# Minibinder design against DELTA-sagatoxin-Srs1a

The target is DELTA-sagatoxin-Srs1a from Euacanthomorphacea, possibly a single domain of it. Its site centres on a β-strand and the loops around it, with a few helix residues nearby.

Target sequence: MASNLAVDAALTVGTEVAGLIPTHRQCSVLMTNKCSNYSLCNLSLHSDSGSCTEPLPLTIDPSKTGNALFTKTPNTARGAVGVFTYNLLNQSTNASTEKIAVMFSVPYDYNLYSNWFAVGIFDKSVLCDRDLYYRMYNNTGTFDRKKAGQNIEYKKDNVTITAMMTDTFQPVLQVEVKDN

Starting minibinder, 73 residues: MTDQEIAEDLGQRARAERAAIERHYNVVAEIRETLRTITLSDGRVVLELNAEIEWEGPSGPSRLTRVFEEELN

Modelled complex:
Amino acid sequence: MASNLAVDAALTVGTEVAGLIPTHRQCSVLMTNKCSNYSLCNLSLHSDSGSCTEPLPLTIDPSKTGNALFTKTPNTARGAVGVFTYNLLNQSTNASTEKIAVMFSVPYDYNLYSNWFAVGIFDKSVLCDRDLYYRMYNNTGTFDRKKAGQNIEYKKDNVTITAMMTDTFQPVLQVEVKDN
Amino acid sequence: MTDQEIAEDLGQRARAERAAIERHYNVVAEIRETLRTITLSDGRVVLELNAEIEWEGPSGPSRLTRVFEEELN
Repeated sequence: MASNLAVDAALTVGTEVAGLIPTHRQCSVLMTNKCSNYSLCNLSLHSDSGSCTEPLPLTIDPSKTGNALFTKTPNTARGAVGVFTYNLLNQSTNASTEKIAVMFSVPYDYNLYSNWFAVGIFDKSVLCDRDLYYRMYNNTGTFDRKKAGQNIEYKKDNVTITAMMTDTFQPVLQVEVKDN
Repeated sequence: MTDQEIAEDLGQRARAERAAIERHYNVVAEIRETLRTITLSDGRVVLELNAEIEWEGPSGPSRLTRVFEEELN
């Protein structure tokens, strides 16, 4: 495991210097809570492939930002992919009935696949698992999905989620949540 | 490596992940491991371990699920 991180890093540096396509995949996530009345709490995460080398915080309070780094699992043909959820906790009432879901997919093989991301709102009882990832990647529902390089603005009930993912082999996914 | 040795390696990685989560978040977590064999479309065979790591959060359970895999010969 650890021996392949140095090789992956070297290949990435070599690609940047030589202009070659890097083999190291990662997704950097910036999650900002711009709500006045909601905390983002009870983090859950499912990663089908890759690892999380900088984990998201369990709670993101109003005006705070959480950061994460998801990296490709060495020696696999899979990218850095996953889905995470935060429960929406109303700070005035302590009610929590819904969760925000964020899906990201940074594939290894760009000849077959592209970078995708999705954001949405689900009932709190929906598990953050492989099925949720699959639904957000393949189906339709209470979420929007787009290729990297585009913006999502998803409004439902009391919050609006805006998201953008850069279209590189090491994208940055920025997600902001605000009250309506 | 034998299939059993691969499975043991995957399990060790999963339990190390639980320990890292426990240290990072200062929680006590349970882990559930599910192992399966997957044949890919090109005929390669992969041993997959799904690790579910779960603990109680302030608004119900929090859960991290990770997939570890290694190709079989």

The binding effects described here, like the structures behind them, are computed predictions rather than measurements.

At the start, the binder's third strand pairs with target L45 and S47 through backbone hydrogen bonds. Its first helix meets the target loop P55–L58, and two of its glutamates reach target R78 and R130. Each mutant is made from, and compared with, the parent sequence, meaning the best design so far.

## The first helix and the sheet

Y25->R, in the binder's first helix, is expected to hurt binding badly. The tyrosine hydrogen-bonds to the backbone of target L56 and lies against P57 and L58. With arginine, the model cannot place the binder reliably. A flexible, charged side chain probably suits this nonpolar loop poorly.

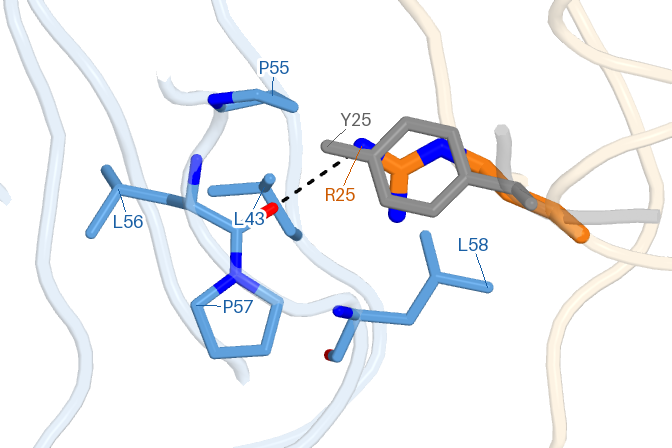
Y25->R beside target L43 and P55–L58, with the old side chain in gray, the new one in orange and target residues in blue. These views use one predicted model apiece and draw its polar contacts as dashes; the text counts only contacts that most of the models share.

With L64->F in the third strand, computed binding goes up sharply. Leucine touches only target L45, whereas phenylalanine spreads over L43, S44 and L45, and binder R63 gains a contact with target L127. The broader ring seems to cover the target strand more fully. F64 joins the parent sequence.

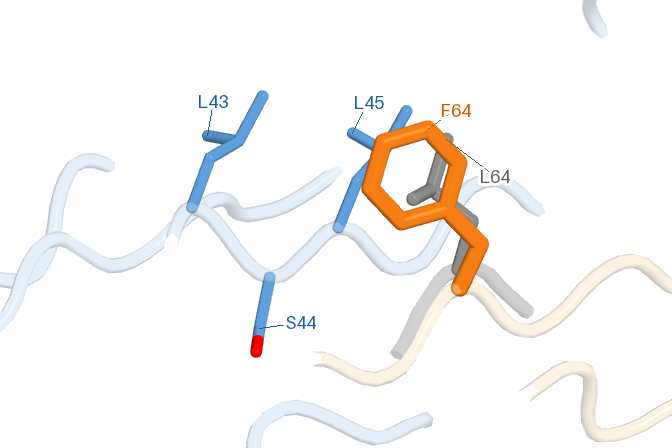
L64->F with target L43, S44 and L45.

E48->F, in the second strand, is a predicted loss. Glutamate forms a salt bridge with target R130, while phenylalanine only grazes target R78. The likely cost is giving up a charge pair for almost no packing.

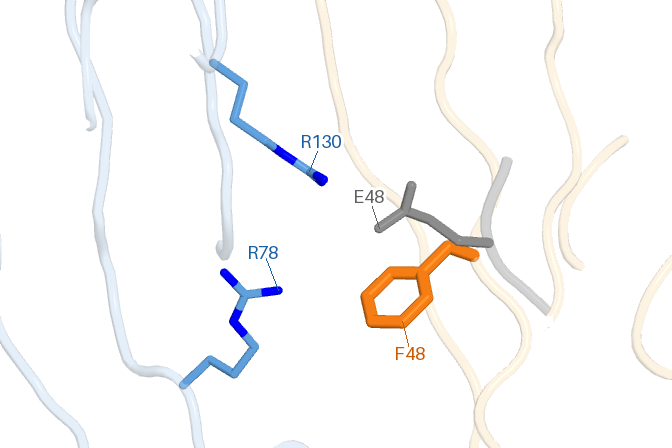
E48->F with target R78 and R130.

The third-strand mutant carrying F64->V and R66->K is less likely to bind, by the model. Valine just brushes target L45, where the ring covers L43 through L45. Lysine rests on target S51, replacing arginine's faint contacts with S47, D48 and G50. Lost packing at position 64 is a plausible cause, but neither swap is tested alone.

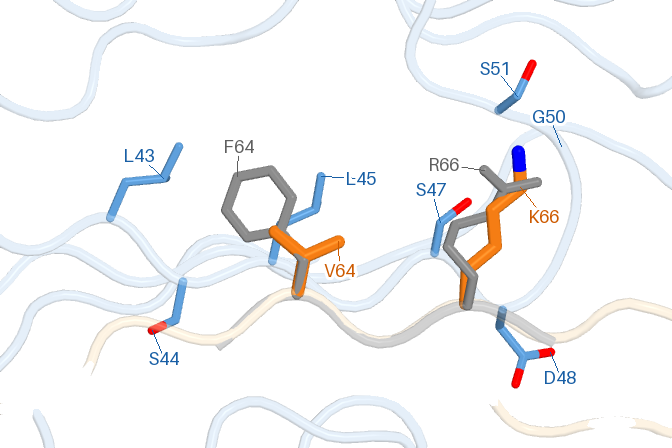
F64->V and R66->K with target L43–L45, S47, D48, G50 and S51.

R63->T, on the same strand, leaves computed binding about level. Threonine keeps the hydrogen bonds to target S44 and L45, which use the binder's backbone and so may tolerate a different side chain. The contact with target L127 goes, while binder R66 gains packing and a hydrogen bond at target S47. The parent sequence keeps R63.

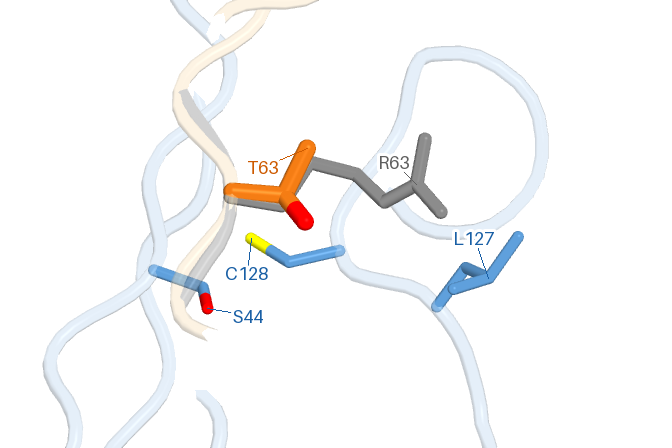
R63->T with target S44, L127 and C128.

Combining Y25->S with the first-strand swap R36->M is expected to reduce affinity greatly. No dependable complex emerges. Methionine removes a positive charge near target R130, which in principle relieves repulsion, but serine is too short to reproduce tyrosine's reach to target L56 and L58. The effect of R36->M alone remains unknown.

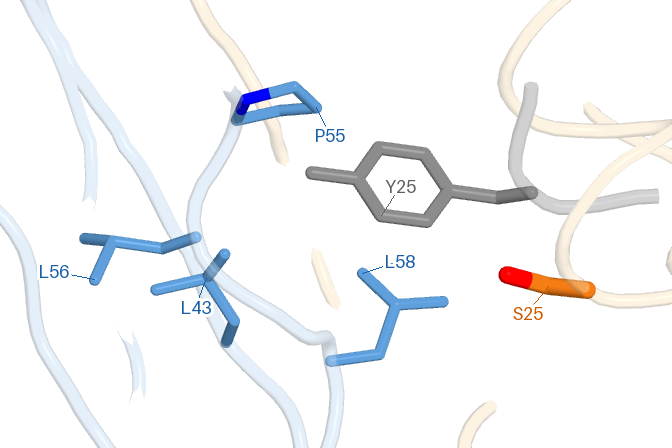
Y25->S with target L43, P55, L56 and L58.

R63->S together with T65->L brings a large predicted loss. In the parent sequence both positions pair with the target strand, R63 leans on target L127, and T65 hydrogen-bonds to target H46. The mutant's placement is uncertain. Leucine lacks threonine's hydroxyl and strand-favoring β-branch, which may matter, though serine could share the blame.

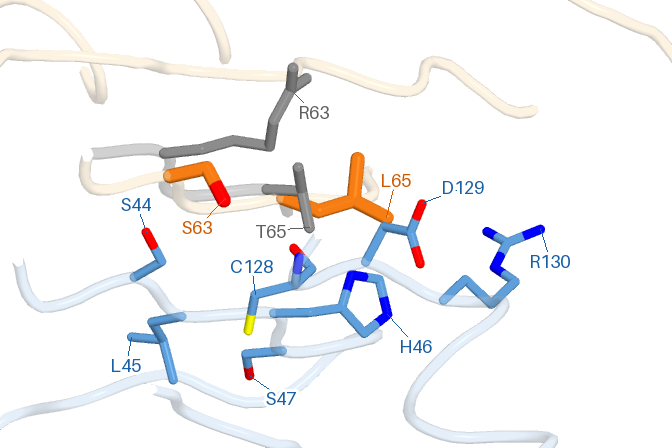
R63->S and T65->L, overlaid on the parent sequence's pose, with target S44–S47 and C128–R130.

## The binder's loop and the surrounding contacts

Computed binding goes down steeply with E48->Q and the loop swap G60->N. Neutral glutamine gives up the salt bridge and scarcely reaches target R130. Asparagine keeps the backbone hydrogen bond to target N42 and adds bonds to N42 and N87, but binder S59 loses its own bond to N87. The missing charge, the loss of glycine's flexibility, or both may outweigh the additions.

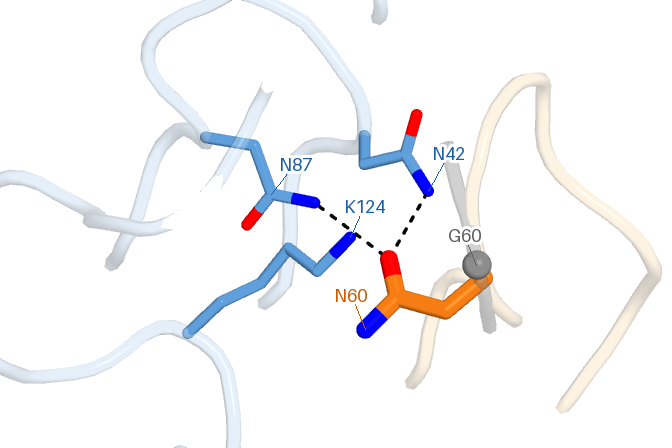
G60->N with target N42, N87 and K124.

G60->S plus S62->R makes the design far less likely to bind, by the model. Where the loop enters the third strand, the G60 backbone bonds to target N42, and S62 bonds to the backbone of target L43. The mutant has no trustworthy docked arrangement, so crowding by the larger side chains is only a guess.

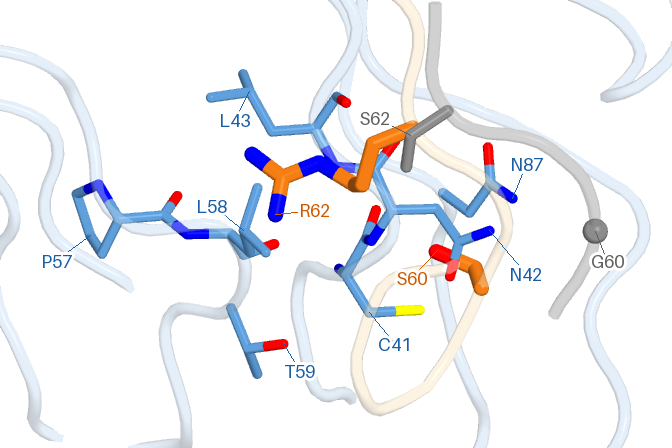
G60->S and S62->R, overlaid on the parent sequence's pose, with target C41–L43, P57–T59 and N87.

Pairing Y25->L in the helix with S59->D in the loop is expected to hurt considerably. Leucine still touches target L58 but cannot hydrogen-bond to L56. The S59 backbone bonds to target N42, N87 and K124; aspartate keeps the N42 bond, touches C41, bonds to N87 and S96, and forms a salt bridge with K124. Yet the binder shifts, and its F64 slips off target L43 and S44. The added loop contacts apparently cannot offset the losses.

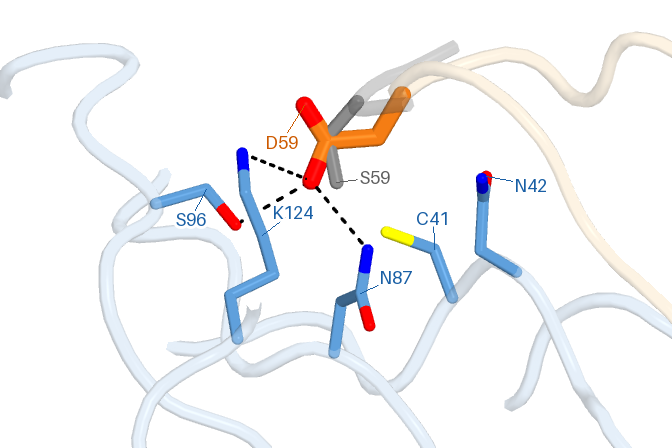
S59->D with target C41, N42, N87, S96 and K124.

F64->R, in the third strand, yields no clear predicted gain or loss. The ring's packing along target L43–L45 disappears, arginine finds no consistent partner, and the binder docks differently. The contacts do not explain why this mutant holds level. The parent sequence retains F64.

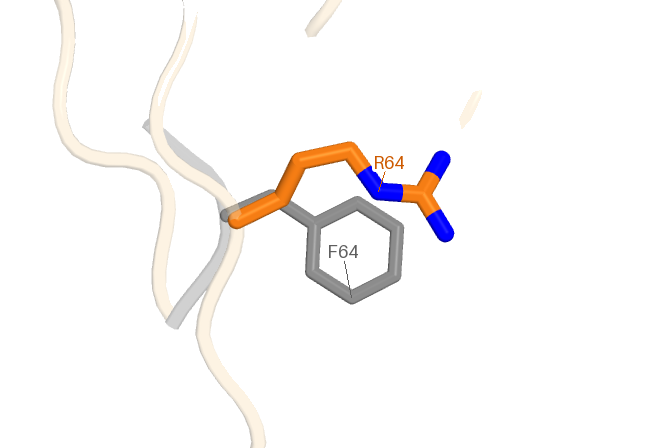
F64->R, with the earlier binder overlaid on the new pose and no target residue near enough to draw.

On its own, Y25->L is a large predicted loss. The model no longer settles on a convincing complex, so this swap can do heavy damage without S59->D. Hydrophobicity alone seems insufficient here, which points to tyrosine's ring, its hydrogen bond to target L56, or both.

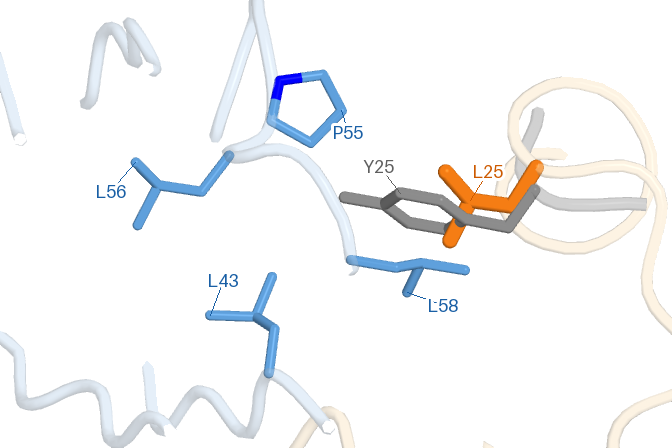
Y25->L with target L43, P55, L56 and L58.

Y25->I with S59->N is expected to reduce affinity severely. The binder's position is too uncertain to tell whether asparagine preserves the loop's bonds to target N42, N87 and K124. Isoleucine, like leucine, offers neither a ring nor a hydroxyl to the target loop, making it the likelier cause, although this pair does not isolate it.

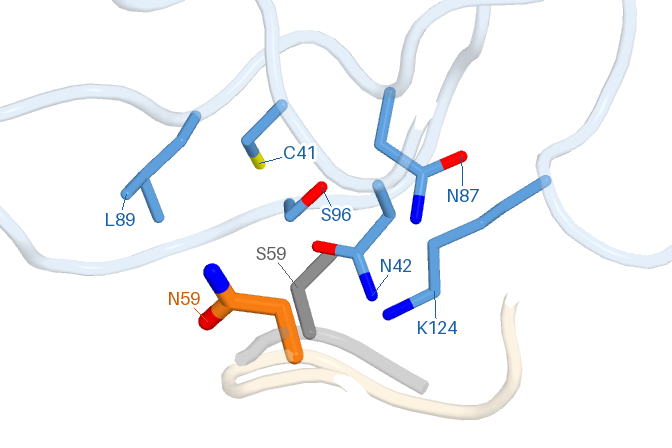
S59->N with target C41, N42, N87, L89, S96 and K124.

## The second and third strands

W55->F in the second strand and R66->D in the third are together expected to enhance affinity substantially. Phenylalanine sits against target L58, as tryptophan does. Where arginine merely skims the target, aspartate hydrogen-bonds to S47 and the backbone of D48, S49 and G50, and nestles against D48 and S49. A short carboxylate suits the backbone NH groups of a turn, which may outweigh the like charge of target D48.

The binder also shifts. Its Y25 reaches target P55, its R63 bonds to the backbone of target C128, and its P61 takes over from P58 and G60 at target N42, while its S59 lets go of target N87. Neither swap can be credited separately, and both enter the parent sequence.

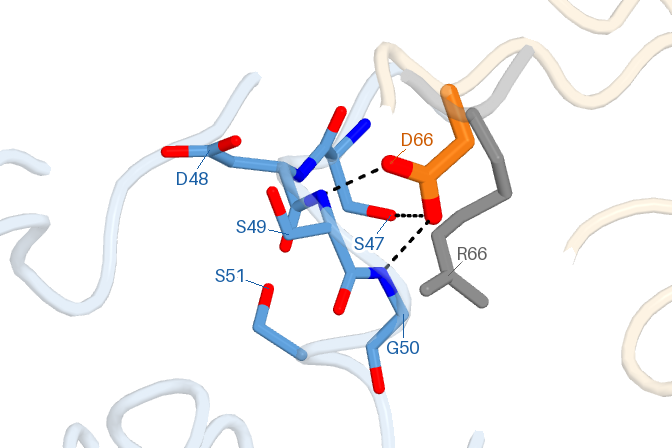
R66->D with target S47–S51.

T65->N, in the third strand, is expected to hurt. Asparagine preserves the backbone pairing with target L45 and S47 and the hydrogen bond to H46. The differences lie next door: binder V67 gains a backbone bond to target S47, while binder D66 draws away from target D48 and loses its bond to S49. Threonine may hold the strand in a shape that seats D66 better.

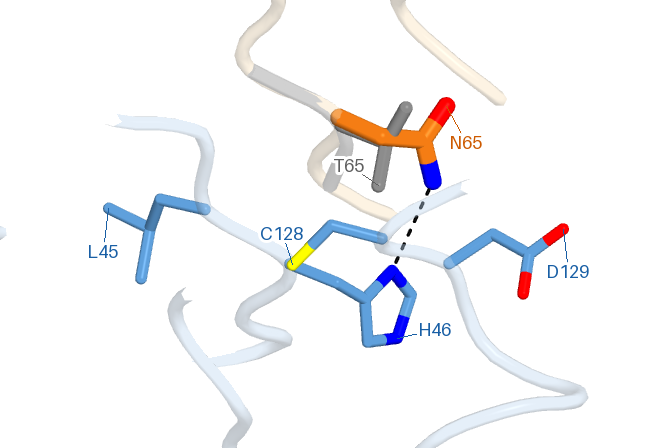
T65->N with target L45, H46, C128 and D129.

After F68->D, further along that strand, computed binding goes far down. Phenylalanine lies over target S49 and G50, whereas aspartate makes no lasting contact and the binder adopts another pose. Lost packing, and extra negative charge near binder D66 and target D48, could both contribute.

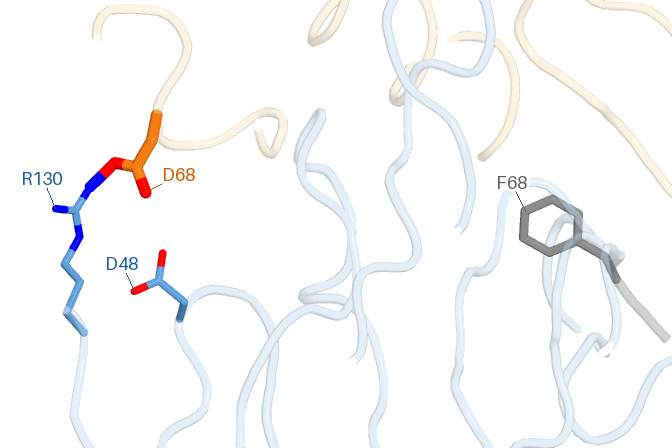
F68->D, with the earlier binder overlaid on the new pose, and target D48 and R130.

## The whole interface

The best design carries W55->F, L64->F and R66->D, a large predicted gain over the start, and its interface is modelled with confidence.

Final sequence: MTDQEIAEDLGQRARAERAAIERHYNVVAEIRETLRTITLSDGRVVLELNAEIEFEGPSGPSRFTDVFEEELN

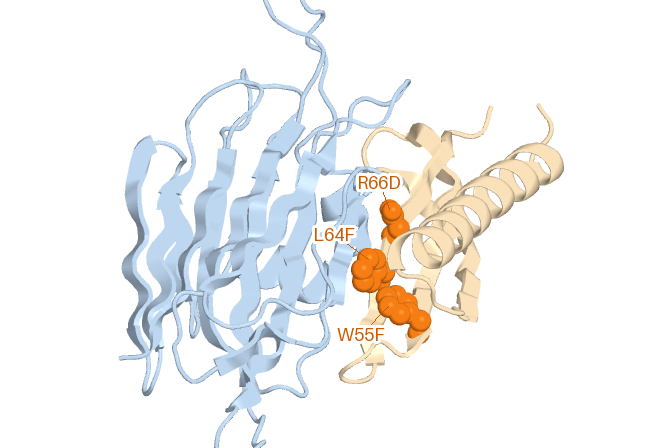
The final complex, with the target in pale blue, the binder in pale orange and the side chains from W55->F, L64->F and R66->D as orange spheres.

The predictions favor a binder strand, positions 62–67, that hydrogen-bonds along target L43–S49. On it they prefer phenylalanine to leucine at 64, although arginine there does about as well as phenylalanine in a different pose. They also favor threonine at 65 and a ring at 68 to cover target S49 and G50. Aspartate at 66, bonded to that same turn, is favored in combination with phenylalanine at 55. Position 63 accepts arginine or threonine.

Flanking the strand, the model favors tyrosine at binder position 25 for the target's P55–L58 loop and glutamate at 48 for target R130. It disfavors replacing either, putting aspartate at 68, and every tested combination that enlarges binder S59, G60 or S62, even those that add polar contacts.